# Side-chain swaps in a minibinder against ribosome-binding factor A

Target, ribosome-binding factor A from Candidatus Vogelbacteria: MPDLHHHRLERSLTELVAKFINQEASTQSLVTVTRLKLSEDQYHADIYISVLPEAEERAALAFVKNHLSELRDYVKKQANFRSLPHFTVDLDYEEKARQMGS

Starting binder: EEEEEEEEEEEEILSILSWLFEFIVSRLKFLINYYKKKAAKSGGSLSDEDIIALIRYFRRNISTAIEQALEEIEEVAEEEEEE

Modelled complex:
């Protein structure tokens, strides 16, 4: 049963992160949160994003990296978490590989 | 109680499906909005190559979300079957 709670929390965090990114993202790219991996102790959450066009990947990644503290504040205000994870972000290379393996 | 566990499992599966549905709808809305904004800057439409890239991006995002939903549903089913 701990796994069900873990996944529910991952989905809740994913929705909040996606909402933050969608509110702050530029119109020059599409950014999708494709995965969020919450550590077993729930102290860390790894955010994975997919970006279009590919030329905007570095800019989108840098934007989210530079706004991780604002993201954490946003998540804190939107939900009454007692303990928030520290967020990291990277590109979702597994998801990207699916397109290339067509 | 077993009825409470079955209700929790059903709620979890419904939660996963609701998440998947909302993800798909949201991605479609953002894709359409992105198309409209880029087309407005380019005189009313995007090239065929750009449209294909948008559709492939959408397919890629949805495929990943479907795989995640399937994995989570299978985990819920496996935990129920284990005694």
């Amino acid at each position: 049963m701990p796994d069900l709670h873990h996944h529910r929390l991952e989905r809740s965090l994913t929705e909040l992160v996606a909402k933050f990114i969608n509110q702050e993202a530029s119109t020059q790219s599409l950014v999708t949160v494709t995965r969020l991996k919450l550590s077993e102790d729930q102290y860390h959450a790894d955010i994975y994003i997919s970006v279009l066009p590919e030329a905007e990947e570095r800019a989108a990644l840098a934007f989210v990296k530079n706004h991780l503290s604002e993201l954490r504040d946003y998540v804190k205000k939107q939900a009454n978490f007692r303990s928030l994870p520290h967020f990291t972000v990277d590109l979702d290379y597994e998801e990207k590989a699916r397109q290339m393996g067509s | 109680e077993e009825e409470e566990e079955e209700e929790e499992e059903e709620e979890e599966i419904l939660s996963i499906l609701s998440w998947l549905f909302e993800f798909i709808v949201s991605r479609l809305k953002f894709l359409i909005n992105y198309y409209k904004k880029k087309a407005a800057k380019s005189g009313g439409s995007l090239s065929d190559e750009d449209i294909i890239a948008l559709i492939r991006y959408f397919r890629r995002n949805i495929s990943t979300a479907i795989e995640q939903a399937l994995e989570e549903i299978e985990e819920v089913a496996e935990e129920e079957e284990e005694e």

All structures and binding effects here are computed estimates that would need confirming by experiment.

## K37R and Y57H

Binder K37, in helix 1, rested against target loop residue T27. Y57, in helix 2, packed on target L30, S50, V51 and L52 and hydrogen-bonded to L30, T32 and S50.

Together, the swaps were predicted to be advantageous, and this variant became the parent, the design on which further swaps were made. R37 still met T27, and H57 kept the packing without the hydrogen bonds. Binder W19 gained a hydrogen bond to target E15, and binder R27 a salt bridge to it. The smaller ring may have let the helices settle differently, though neither swap was tested alone.

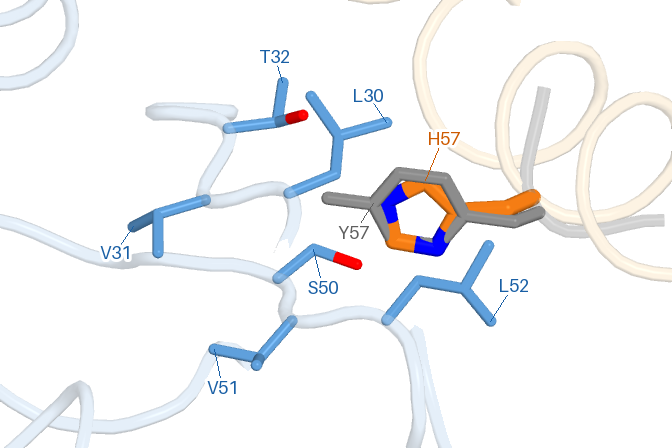
Y57H with target L30, V31, T32 and S50–L52; close-ups show the old side chain gray, the new one orange and target residues blue. These views use one predicted model apiece and draw its polar contacts as dashes; the text counts only contacts that most of the models share.

## S15E and E72N

Binder S15 (helix 1) hydrogen-bonded to target R11. E72 (helix 2) packed on target H7 and paired with R11, but lay near the like-charged E10.

This pair was predicted to be tolerated, with little net change, and the parent was kept. The new glutamate formed a salt bridge with target R8, while N72 hydrogen-bonded to R11. One salt bridge may simply have replaced another.

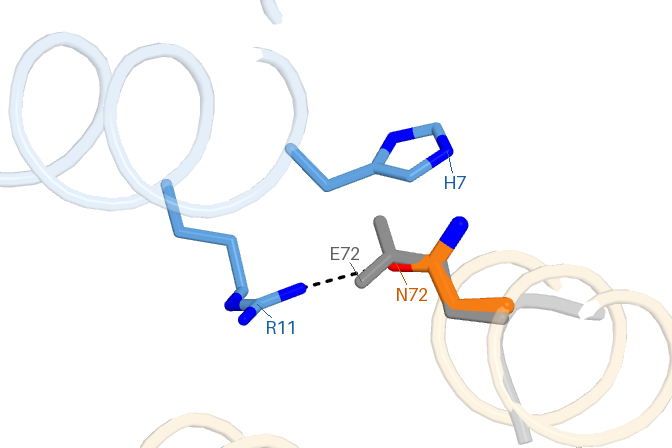
E72N with target H7 and R11.

## W19Q and L54V

Binder W19 (helix 1) lay across target R11 and E15 and hydrogen-bonded to the latter. L54 (helix 2) packed on target L52.

The swaps were expected to hurt badly and were dropped. V54 still reached L52, but Q19 met only R11, and binder R27 lost its salt bridge to target E15. Glutamine probably could not replace the broad indole face covering this stretch of target helix.

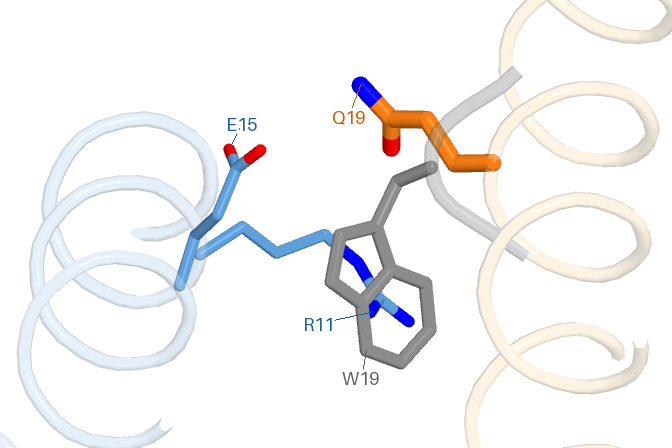
W19Q with target R11 and E15.

## I16E and A53E

Binder I16 (helix 1) only grazed target R11, and A53 (helix 2) had similarly slight contact with target L52.

These swaps were expected to help, and both passed into the new parent. E16 hydrogen-bonded to target H7 and took over salt bridging to R11 from binder E12 and E72. E53 packed on L52. Binder H57 also gained a hydrogen bond to target S50, and binder Q68 bonded to target R11 and the T34 backbone. A carboxylate plausibly suits the basic patch better than isoleucine, although E53 may share the credit.

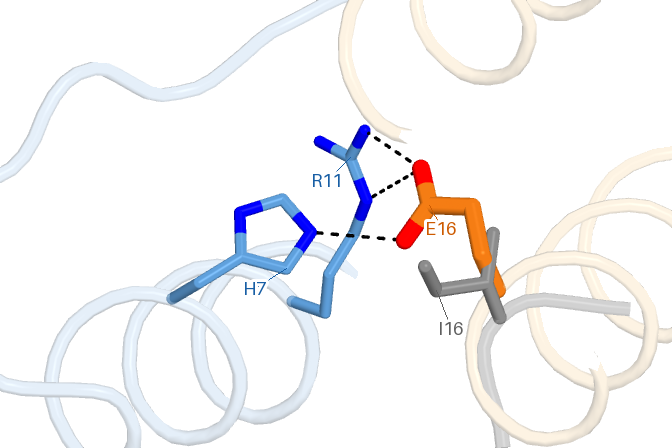
I16E with target H7 and R11.

## E16I and N61D

Binder E16 engaged target H7 and R11. N61 (helix 2) hydrogen-bonded to target T32, S50 and E95.

The prediction was severely damaging, so the parent stood. No reliable binding arrangement emerged. Aspartate lacks asparagine's side-chain hydrogen-bond donor and would put negative charge beside target E95, a likely problem on top of removing E16.

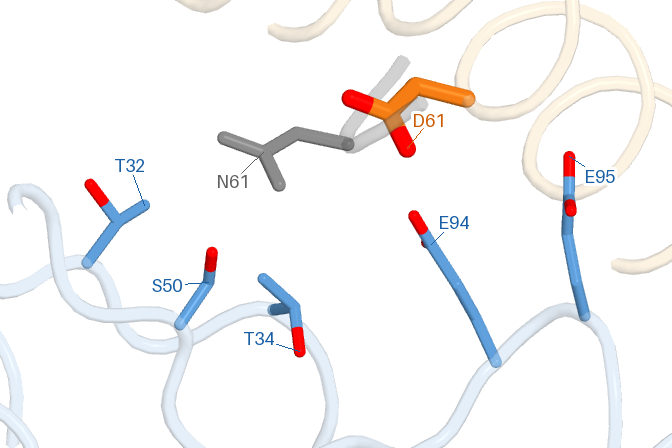
N61D with target T32, T34, S50, E94 and E95.

## Y34K and R37K

In binder helix 1, Y34 packed on target S29 and L30, and R37 on target T27.

This variant was expected to hurt greatly and was discarded. Its position on the target was uncertain. Since the starting design had docked with K37, losing the aromatic ring against L30 seems the likelier cause.

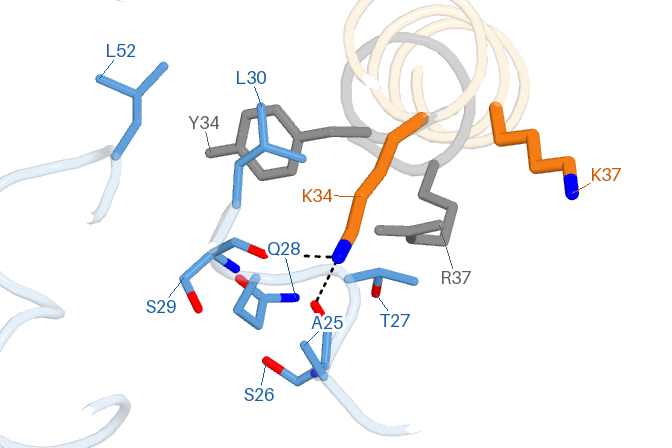
Y34K and R37K with target A25–L30 and L52.

## S15E and E75I

In this parent, binder S15 just brushed target R8, and E75 (helix 2) had no lasting contact.

The combination was predicted to be strongly damaging and was not kept. The new glutamate again paired with R8, but I75 hardly reached target P2, and binder Q68 lost its bond to target R11. S15E had been tolerated before binder E16 was introduced, so crowded negative charges or an exposed isoleucine might be responsible.

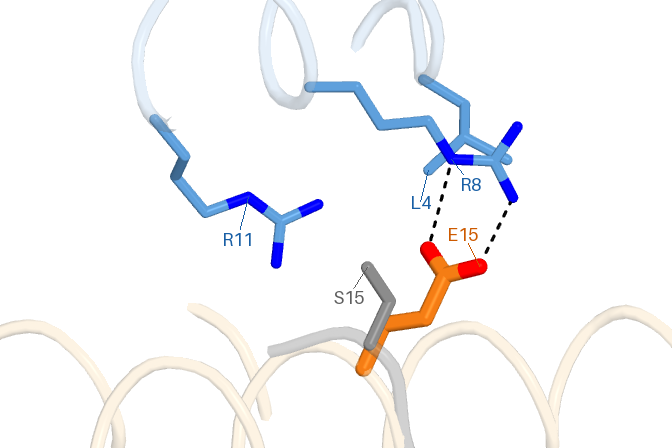
S15E with target L4, R8 and R11.

## E53A and N61D

Binder E53 leaned on target L52, while N61 linked target T32, S50 and E95 through hydrogen bonds.

A heavily damaging effect was predicted, and the parent was retained. The complex again could not be modelled with confidence. Earlier designs had docked with A53, and both variants carrying D61 lacked a dependable pose, which suggests that the neutral amide matters.

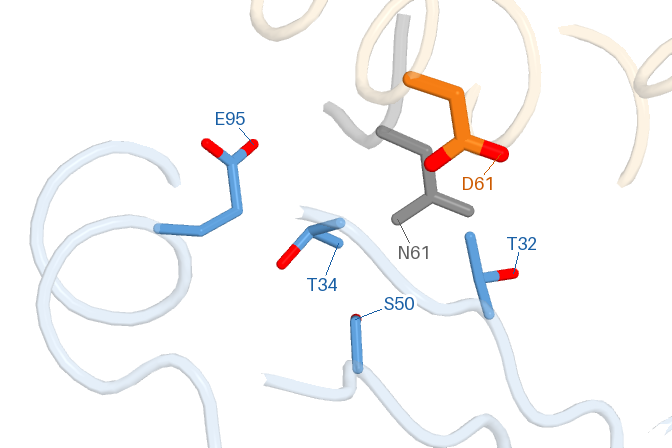
N61D with target T32, T34, S50 and E95.

## S26I and E79V

Binder S26 (helix 1) made marginal contact with target E15, as did E79 (helix 2) with target P2.

The pair was expected to hurt considerably and was set aside. I26 remained marginal, V79 found no steady partner, and binder K41 lost a hydrogen bond to target T27. These small contact changes do not explain so large an effect.

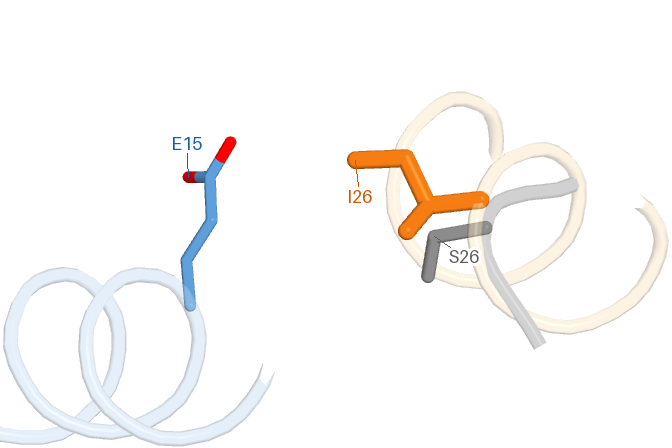
S26I with target E15.

## E16I and S26I

Binder E16 bonded to target H7 and R11, whereas S26 sat at the fringe of target E15.

Here the prediction was damaging, though less severely, and the parent stayed. I26 packed on target K19, but I16 scarcely met R11. Binder E12 and E72 resumed their salt bridges with R11, while Q68 lost its target hydrogen bonds. The substitute pairings apparently did not make up for the network around E16.

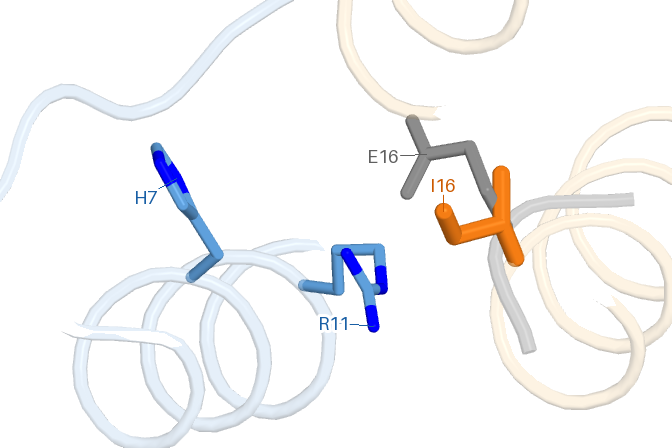
E16I with target H7 and R11.

## E12D and R60K

Binder E12 (helix 1) formed a salt bridge with target R8. R60 (helix 2) hydrogen-bonded to target S50 and the E95 backbone, paired with the E95 side chain and packed on K96.

Both swaps preserved charge, yet they were predicted to be very damaging and were rejected. D12 kept its bridge, but K60 merely packed on target E95 and Q99, and binder H57 lost its bond to S50. Lysine probably cannot span the partners that arginine's guanidinium reached.

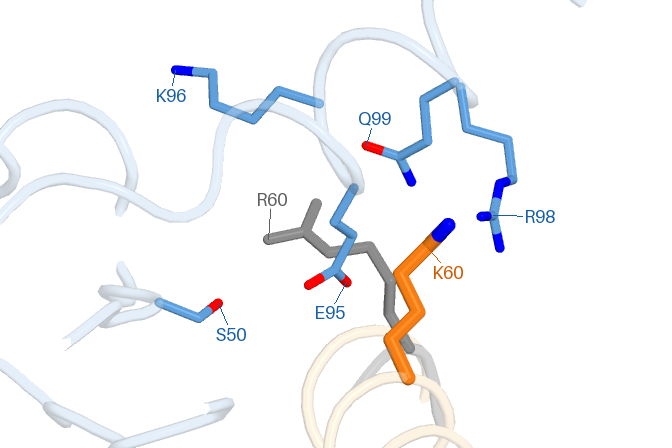
R60K with target S50, E95, K96, R98 and Q99.

## S15E and R59L

Binder S15 lay at the edge of target R8, and R59 (helix 2) had no consistent target partner.

These changes were expected to hurt substantially, leaving the parent in place. The glutamate bridged to R8 and L59 stayed off the target, but neighboring binder R60 lost its bond to target S50 and its packing on E95. That disturbance may have outweighed the added salt bridge.

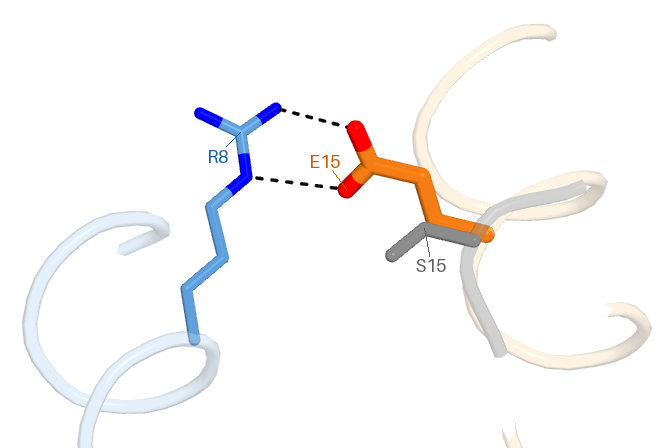
S15E with target R8.

## Y34I and K38I

Binder Y34 covered target S29 and L30. K38, one turn along helix 1, made no stable contact.

The variant was predicted to be highly damaging and went no further. No trustworthy pose was found. With the earlier lysine result, this suggests that position 34 needs tyrosine's reach or flat ring, beyond hydrophobicity alone, though K38I may have contributed.

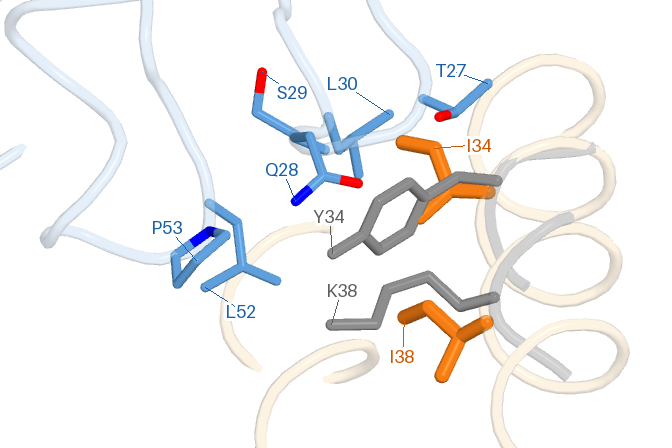
Y34I and K38I laid onto the parent's pose, with target T27–L30, L52 and P53.

## R27W and Q68T

Binder R27 (helix 1) paired with target E15, packed on T32 and hydrogen-bonded to the V33 backbone. Q68 (helix 2) bonded to target R11 and the T34 backbone.

The swaps were expected to hurt sharply and were abandoned. The binder's placement became unreliable. Both original residues joined a target helix to a strand, and neither uncharged, bulky tryptophan nor short threonine seems suited to that role.

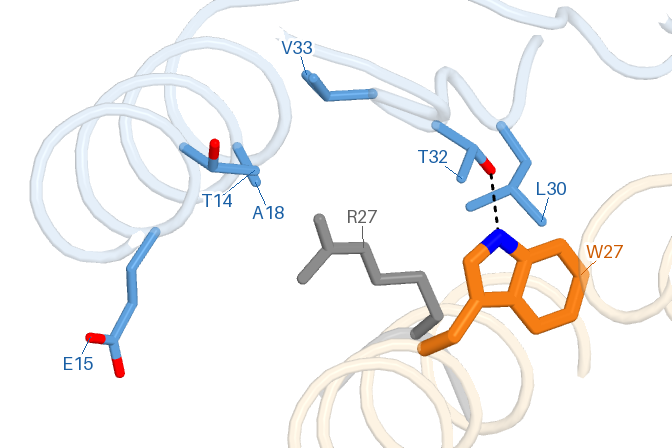
R27W with target T14, E15, A18, L30, T32 and V33.

## H57Y and E72N

Binder H57 hydrogen-bonded to target S50 and packed along S50, V51 and L52. E72 rested on target H7.

Predicted to be markedly damaging, this variant did not replace the parent. It yielded no convincing complex. Y57 had docked in the starting design and N72 had been tolerated alongside S15E, so the effect may depend on their combination or on the surrounding residues.

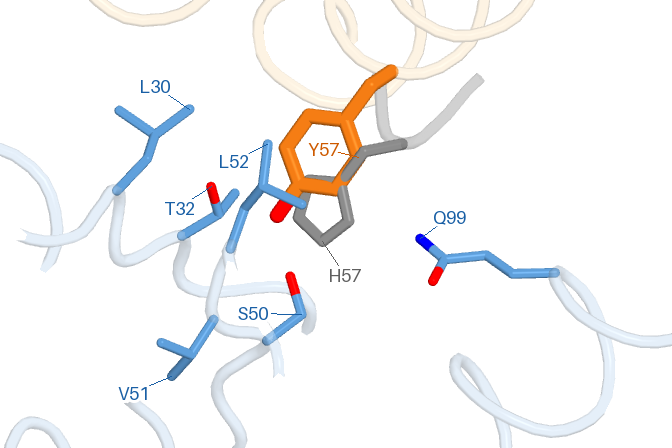
H57Y with target L30, T32, S50–L52 and Q99.

## E16I and S63K

Binder E16 held target H7 and R11, while S63 (helix 2) lightly touched target R98.

The expectation was that these swaps would hurt a great deal, and neither was adopted. I16 made little contact with R11, K63 had no steady partner, and binder W19 lost its hold on target E15. Removing the carboxylate again seems costly, and lysine near R98 may have added repulsion.

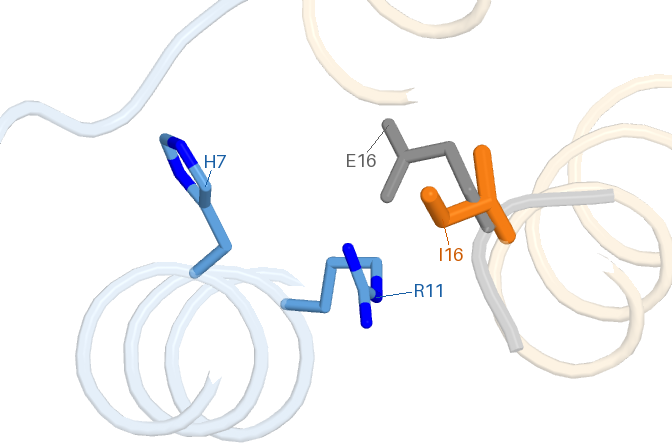
E16I with target H7 and R11.

## E12R and E16T

Binder E12 paired with target R8, and E16 bonded to target R11 and H7.

Their replacement was predicted to be severely damaging, so the parent remained. R12 made no lasting contact and T16 only skimmed R11. Although binder E72 regained a salt bridge to R11, removing both acids and adding a positive charge probably left helix 1 poorly matched to this basic patch.

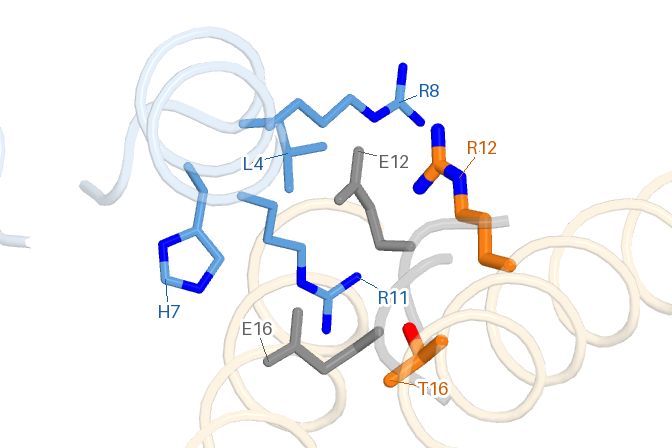
E12R and E16T with target L4, H7, R8 and R11.

## W19L and T64Y

Binder W19 spanned target R11 and E15. T64 (helix 2) packed on target E95 and hydrogen-bonded to R98.

This pair was expected to hurt greatly and was not retained. Y64 packed widely, on target T34, R35, D92, E94, E95 and R98, and hydrogen-bonded to R35. However, L19 lost target E15, as glutamine had, and binder Q68 lost its hydrogen bonds. The missing indole, displacement by the larger tyrosine, or both could account for this.

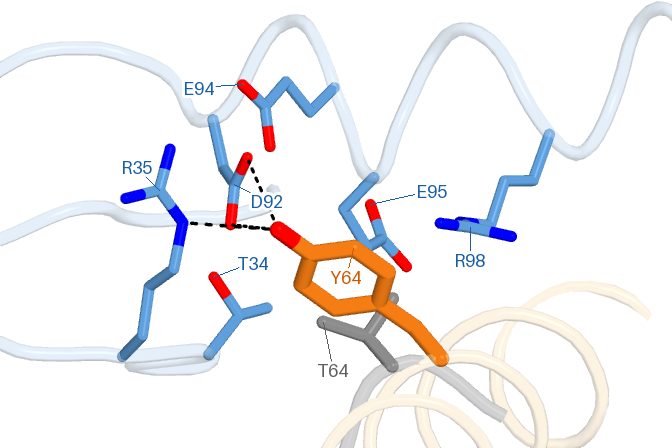
T64Y with target T34, R35, D92, E94, E95 and R98.

## The final design and what the target favors

The best design carried I16E, K37R, A53E and Y57H. It was predicted to be strongly advantageous relative to the start, with a confidently modelled interface.

Final binder: EEEEEEEEEEEEILSELSWLFEFIVSRLKFLINYYKRKAAKSGGSLSDEDIIELIRHFRRNISTAIEQALEEIEEVAEEEEEE

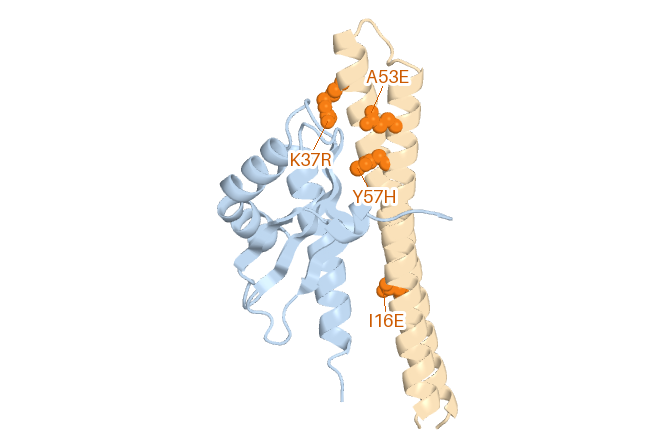
The final complex, with the target pale blue, the binder pale orange and side chains differing from the start as orange spheres.

Because swaps came in pairs, preferences at single positions are inferences. On binder helix 1, the predictions favor acids at 12 and 16 facing target R8, H7 and R11. They also favor tryptophan at 19 across target R11 and E15, arginine at 27 linking target E15 to the V33 backbone, and tyrosine at 34 against target S29 and L30.

On helix 2, they favor histidine at 57 along target S50–L52, with E53 and L54 packing on L52. Binder R60 and N61 supply hydrogen-bond donors around target S50 and E95, and Q68 has the length to join target R11 to the T34 backbone.

The predictions argue against replacing the aromatics at binder positions 19 and 34, removing the acid at 16, or placing an acid at 61 or lysine at 60. Hydrophobic swaps at the binder's periphery brought no predicted gain, nor did extra contacts that came with losses in the existing hydrogen-bond network.